# Designing a minibinder for an ASCH domain protein

The target, an ASCH domain-containing protein from Niallia: MMHYEMKLYDEYFELVRKKIKKYEIRLNDEKRKVIEKGDTINFSNYSFPNKYITVVVKEKQYFHSFEDILNYTPLNSIGFLGESIESALDKIYKIYNENEERKLGVILLKIEPILIKNTEYNKNTITI

The starting binder, 77 residues long: NEEDLSKEDRNFLKQVQYIFTRILEEGTEEDMKNFEDFLREAAEYMGLDPEELVEIARNSKTEEEFKKAMIKAILKR

The two are predicted to dock like this:
Amino acid sequence: MMHYEMKLYDEYFELVRKKIKKYEIRLNDEKRKVIEKGDTINFSNYSFPNKYITVVVKEKQYFHSFEDILNYTPLNSIGFLGESIESALDKIYKIYNENEERKLGVILLKIEPILIKNTEYNKNTITI
Amino acid sequence: NEEDLSKEDRNFLKQVQYIFTRILEEGTEEDMKNFEDFLREAAEYMGLDPEELVEIARNSKTEEEFKKAMIKAILKR
Repeated sequence: MMHYEMKLYDEYFELVRKKIKKYEIRLNDEKRKVIEKGDTINFSNYSFPNKYITVVVKEKQYFHSFEDILNYTPLNSIGFLGESIESALDKIYKIYNENEERKLGVILLKIEPILIKNTEYNKNTITI
Repeated sequence: NEEDLSKEDRNFLKQVQYIFTRILEEGTEEDMKNFEDFLREAAEYMGLDPEELVEIARNSKTEEEFKKAMIKAILKR
């Protein structure tokens, strides 16, 4: 059982924190290929570096494409609230390259929060 | 000793220490409860006693206490 570090944009970070986003999607690159059920991931926030959510991986599934994931899984549970598949794919391909998708495939991770820090300051900082 | 652990056991120890340390620093009662649930599932996967691991998490007051107790539990498996 392993522990990994990843990042989320604030929009998706908040959806995980609220337990609306229950799935994470990624290219099946070398870092993701080794992630398995029972591993933990610490998600830091791109916009708020002192915020994090530690999750456990409940399930891992491989797909040939992101579109296959979007047809398999409710879009809201991935974080695409009220969006069409086309709109979600447009957002995905701003981050990921279609050639890499074809070469590597993609993964769907079911995630569950264990520990949430949603504050900007470190509680261990003492102000005199 | 940590050196007597297998690679798989060392990786597991690092995983649970990371989470426990964060809970000690700024965790809530809910965070500890969620960690205990995670420990029960992880213990079954690792061939460890689930309630022994939960007791270690509840009773340890420092990172070092947690680490020592976890190493003992893993090695006696």

The site consists mostly of strands, including target H3, T40, N42, Y52, T54, I114 and L115, with target M1 in a loop. The binder lays helices 1 and 2 against it.

All structures and changes in binding here come from computation, not experiment. Every mutation is in the binder and is compared with the working design, the best one so far.

## I23→E

Q: I23, in helix 1, packs against target L115. What does glutamate do there?

A: It is predicted to be harmless, but brings no gain and is not kept. E23 only grazes target I114 and L115, and binder E26 loses its hydrogen bond to target Y52. Close packing here seems dispensable.

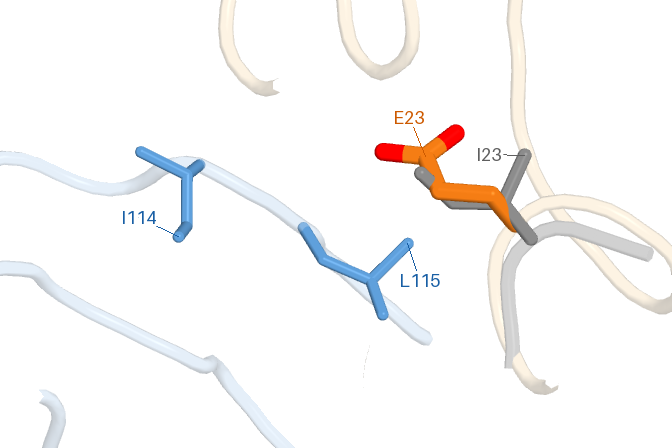
I23→E beside target I114 and L115, with the old side chain gray, the new one orange and target residues blue. Dashes in these pictures mark polar contacts in a single prediction; some don't hold up in repeat predictions, and the text doesn't count them.

## E25→I

Q: E25, in helix 1, has no steady target contact. Does isoleucine change anything?

A: Predicted binding stays level, so E25 remains. I25 reaches target N124 and binder E26 packs against target Y52, apparently to little effect.

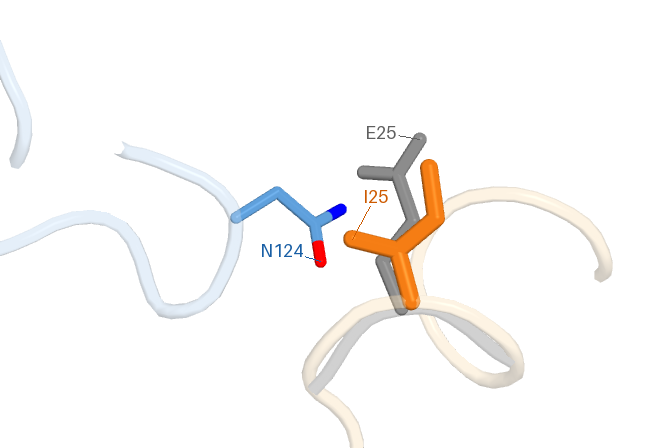
E25→I with target N124.

## I19→N

Q: I19, in helix 1, rests on target T54 and I114. How does asparagine fare?

A: Predicted binding is much weaker, and no reliable bound arrangement emerges. A polar amide probably suits this nonpolar contact poorly.

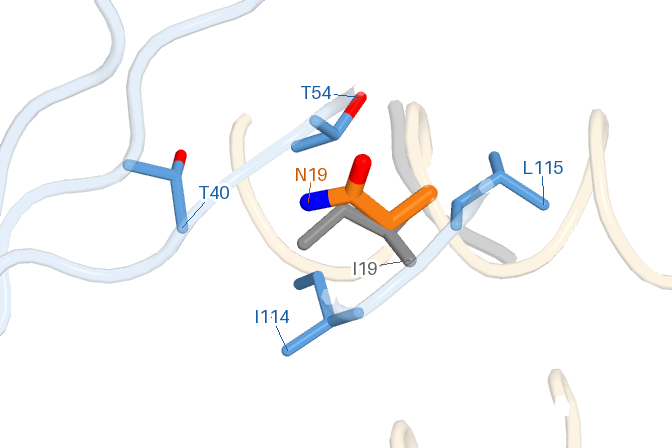
I19→N with target T40, T54, I114 and L115.

## E30→A/A42→I

Q: In helix 2, E30 brushes target K19 and A42 packs against target M1. What follows from alanine and isoleucine, respectively?

A: The modelled interface deteriorates. A30 makes no steady contact. I42 touches target M1 and G38, while binder F38 loses target M1. Crowding is plausible, though either mutation could be responsible.

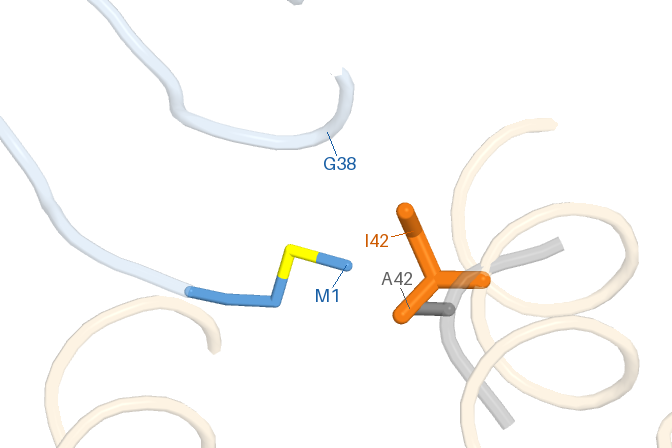
A42→I with target M1 and G38.

## Y18→H

Q: Y18, in helix 1, packs against target H3 and N42 and hydrogen-bonds to N42. What about histidine?

A: The mutation is expected to hurt. H18 retains only target H3, so it may give up tyrosine's contacts without offering anything in return.

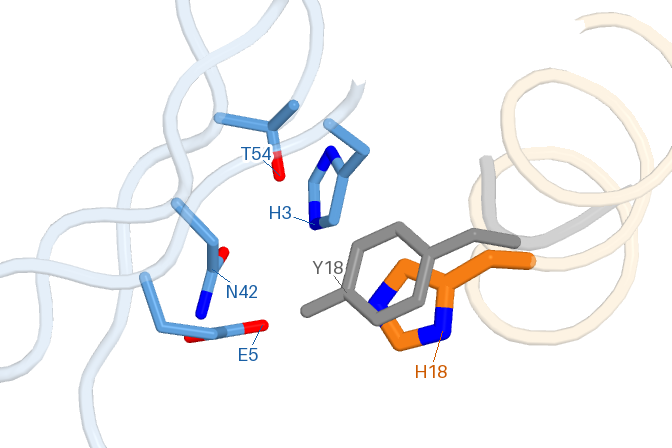
Y18→H with target H3, E5, N42 and T54.

## I23→L

Q: I23 lies against target L115. Does switching to its isomer, leucine, matter?

A: Predicted binding is stronger, and L23 enters the working design. It makes only glancing contact with target L115, so contacts do not explain the gain. Leucine's greater preference for helices might.

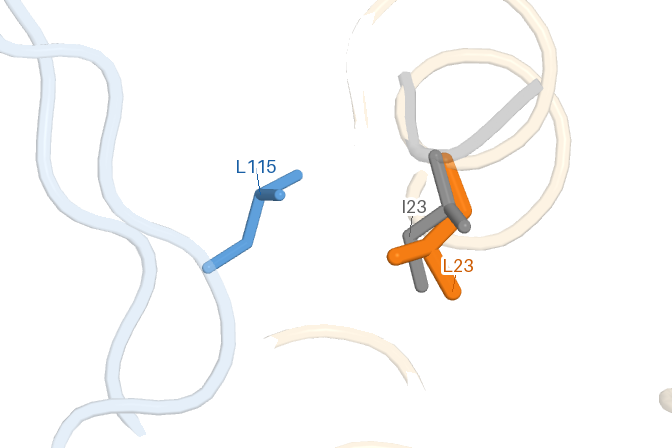
I23→L with target L115.

## N11→Q/Y18→F

Q: In helix 1, N11 touches target M2. Y18 packs against target H3 and N42, and now hydrogen-bonds to target E5 and N42. What if N11 lengthens and Y18 loses its hydroxyl?

A: The pair is predicted to be very harmful. Both positions keep their packing, and binder Q15 gains target H3, but the hydrogen bonds from position 18 vanish. Keeping a bulky ring without those bonds may be costly, although Q11 could also be responsible.

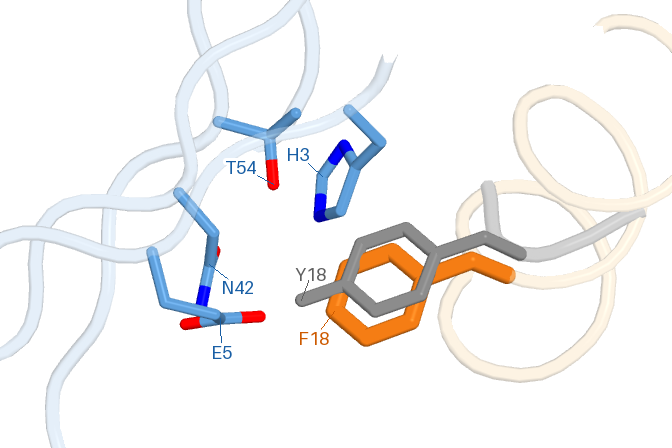
Y18→F with target H3, E5, N42 and T54.

## L48→A

Q: L48 sits in a binder loop, with no steady target contact. What happens when it shrinks to alanine?

A: The modelled interface deteriorates sharply. A48 has no steady contact either, which suggests that leucine supports the binder's own fold.

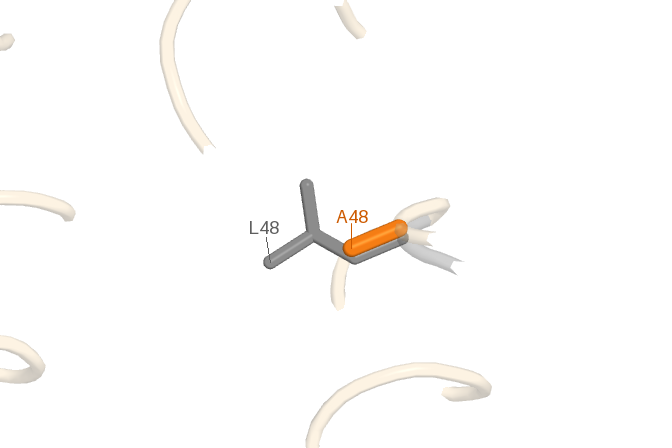
L48→A, with no target residue close enough to draw.

## Y18→I

Q: Y18 packs against target H3 and N42 and hydrogen-bonds to target E5 and N42. How does isoleucine compare?

A: It is predicted to be helpful, and I18 is carried forward. It touches only target H3, but binder R22 gains a salt bridge to target E5. Binder Q15 adds packing against target M2 and H3, while binder F35 loses target I114. Removing the ring, which histidine and phenylalanine did not do, may let the neighbors settle better.

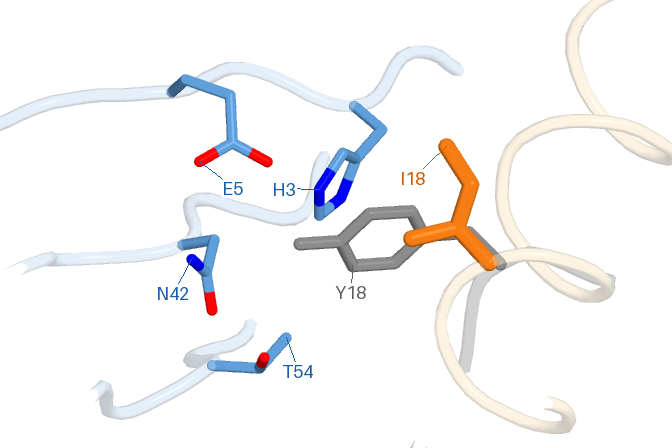
Y18→I with target H3, E5, N42 and T54.

## F12→K

Q: F12, in helix 1, packs against target M1. What is the effect of lysine?

A: Predicted binding is far weaker. K12 scarcely reaches target M1, although binder Y45 picks up target G38. A flexible, charged chain is probably a poor partner for methionine.

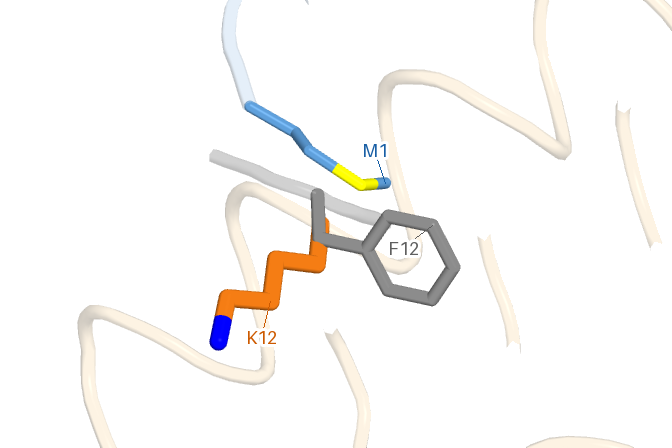
F12→K with target M1.

## Q15→H

Q: Q15, in helix 1, packs against target M1, M2, H3 and T40. It also hydrogen-bonds to target T40 and the backbone of target M2 and G38. How does histidine do?

A: It is expected to hurt badly, and the binder's placement becomes uncertain. A rigid ring probably cannot reproduce the reach and bonding geometry of glutamine's amide.

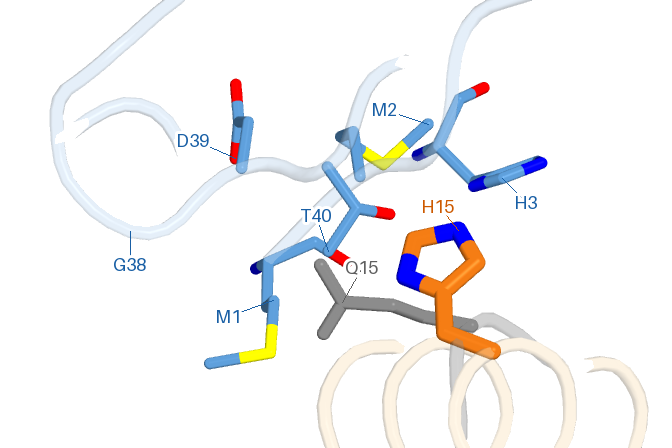
Q15→H with target M1, M2, H3, G38, D39 and T40.

## A42→W

Q: A42, in helix 2, touches target M1. What does tryptophan bring?

A: A steep drop in predicted binding, with no convincing model of the complex. Together with the earlier isoleucine design, this suggests there is little room here.

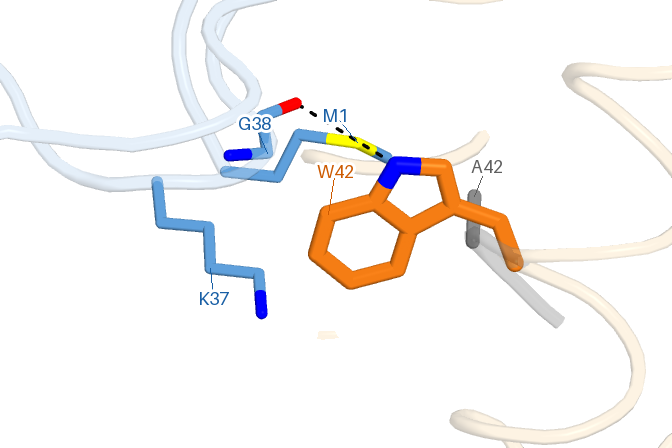
A42→W with target M1, K37 and G38.

## R22→G/T28→S

Q: R22, in helix 1, forms a salt bridge with target E5, hydrogen-bonds to target N42 and packs against target N42, Y52 and L115. T28, in a loop, has no steady contact. What do glycine and serine do?

A: The pair is predicted to be harmless, and the working design stands. G22 just skims target Y52 and L115, and S28 makes no steady contact. Binder F35 regains target I114, while Q15 loses packing against target M2. R22's contacts appear dispensable, so its salt bridge alone is unlikely to explain the gain from I18.

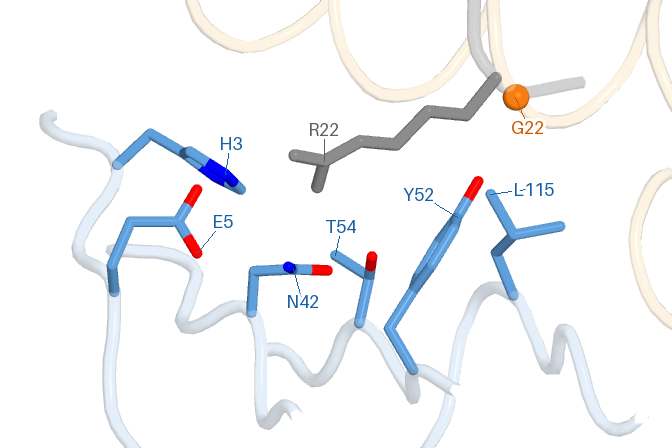
R22→G with target H3, E5, N42, Y52, T54 and L115.

## E26→D/Y45→R

Q: E26, in helix 1, packs against target K117, and Y45, in helix 2, against target M1. How do aspartate and arginine perform?

A: The modelled interface improves, and both mutations are kept. D26 stays against target K117 and adds a hydrogen bond to target Y52, while R45 still packs against target M1. The shorter acid may be better placed, but neither mutation is tested alone.

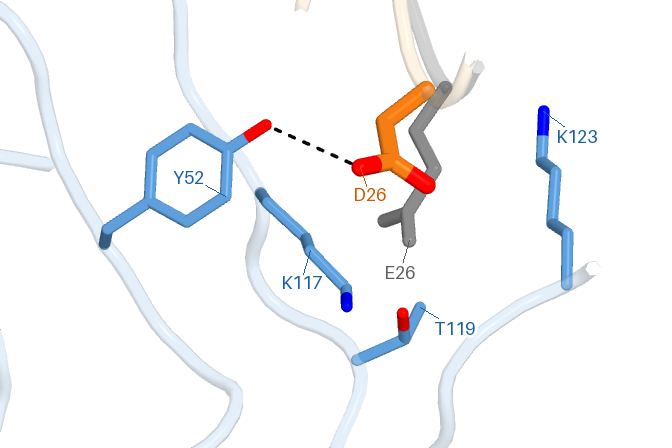
E26→D with target Y52, K117, T119 and K123.

## E25→L/F38→L

Q: E25, in helix 1, now brushes target K123 and N124. F38, in helix 2, covers target T40, V56 and I114. What if both become leucine?

A: Predicted binding weakens. L25 has no steady contact, L38 keeps only target V56, and binder D31 loses a hydrogen bond to the backbone of target I116. Since position 25 tolerated isoleucine, losing the broad ring at 38 is the likelier cause.

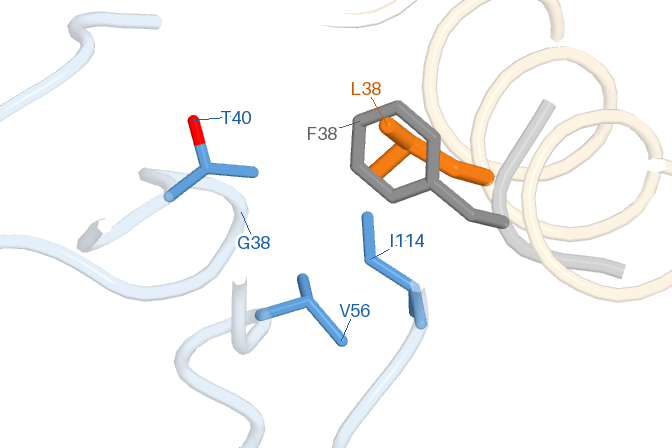
F38→L with target G38, T40, V56 and I114.

## F12→W

Q: F12 lies against target M1. How does a larger aromatic ring fare?

A: Tryptophan is predicted to be harmful. W12 still touches target M1, but binder A42 and M46 no longer do. The extra bulk may disturb the cluster around this methionine.

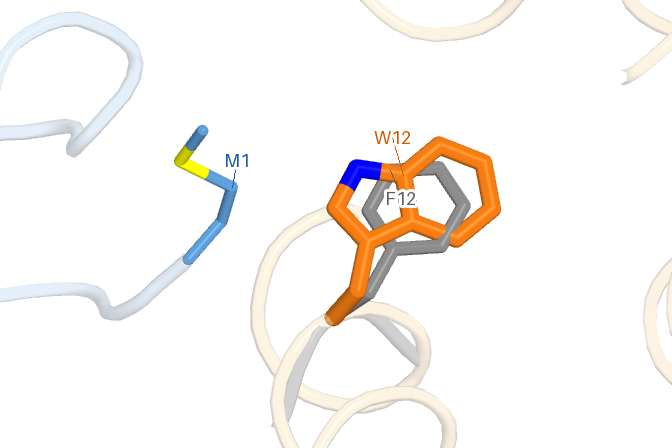
F12→W with target M1.

## F35→M/R45→S

Q: In helix 2, F35 again packs against target I114, and R45 against target M1. What comes of methionine and serine?

A: Predicted binding is essentially unchanged, and neither is adopted. M35 keeps target I114, S45 only grazes target M1, and binder I19 gains target L115. Both positions seem to allow some freedom.

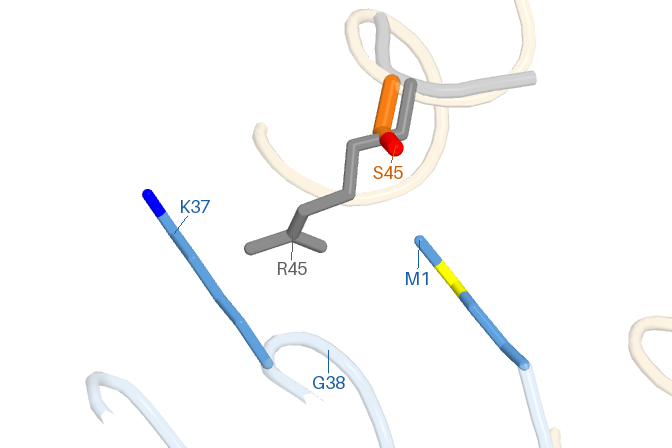
R45→S with target M1, K37 and G38.

## I19→L/D31→F

Q: I19, in helix 1, packs against target T40, T54 and I114. D31, in helix 2, touches target L115 and hydrogen-bonds to the backbone of target I116. What about leucine and phenylalanine?

A: Together they are expected to hurt. L19 keeps only target T54, and F31 packs against target L115 and I116 but cannot make aspartate's bond. Binder R22 gains a hydrogen bond to target T54, and N34 one to the target I114 backbone, evidently without compensating. Either mutation could account for the decline.

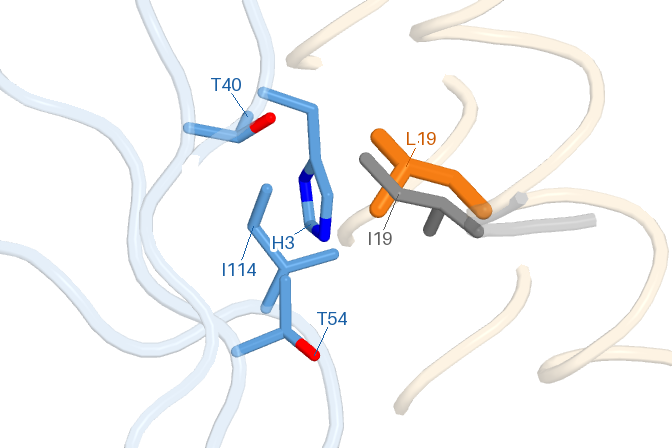
I19→L with target H3, T40, T54 and I114.

## The final design

The best design carries Y18→I/I23→L/E26→D/Y45→R. Its predicted binding is far stronger than the starting binder's, and its interface is modelled with confidence.

Its sequence: NEEDLSKEDRNFLKQVQIIFTRLLEDGTEEDMKNFEDFLREAAERMGLDPEELVEIARNSKTEEEFKKAMIKAILKR

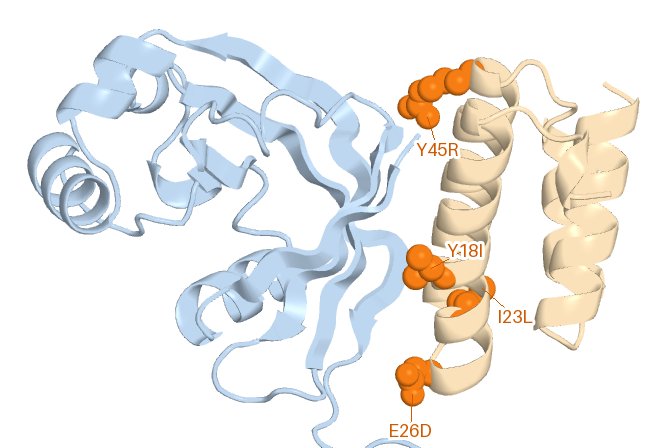
The final complex, with the target pale blue, the binder pale orange and side chains that differ from the start as orange spheres.

## What this target wants from a binder

The predictions favor glutamine at binder position 15, bonding to target T40 and the nearby backbone, and isoleucine at 19, against target T40, T54 and I114. Around target M1, they favor phenylalanine at 12 and a small alanine at 42.

Isoleucine is the best residue tried at 18, and leucine at 23. Paired mutations give less certain support for a broad ring at 38, aspartate at 31, and D26 with R45. Binder positions 22, 25, 28, 35 and 45 appear more tolerant.

The predictions argue against histidine at 15 or 18, a polar residue at 19, lysine or tryptophan at 12, and bulk at 42. They also argue against trimming binder L48, even though it has no steady contact with the target.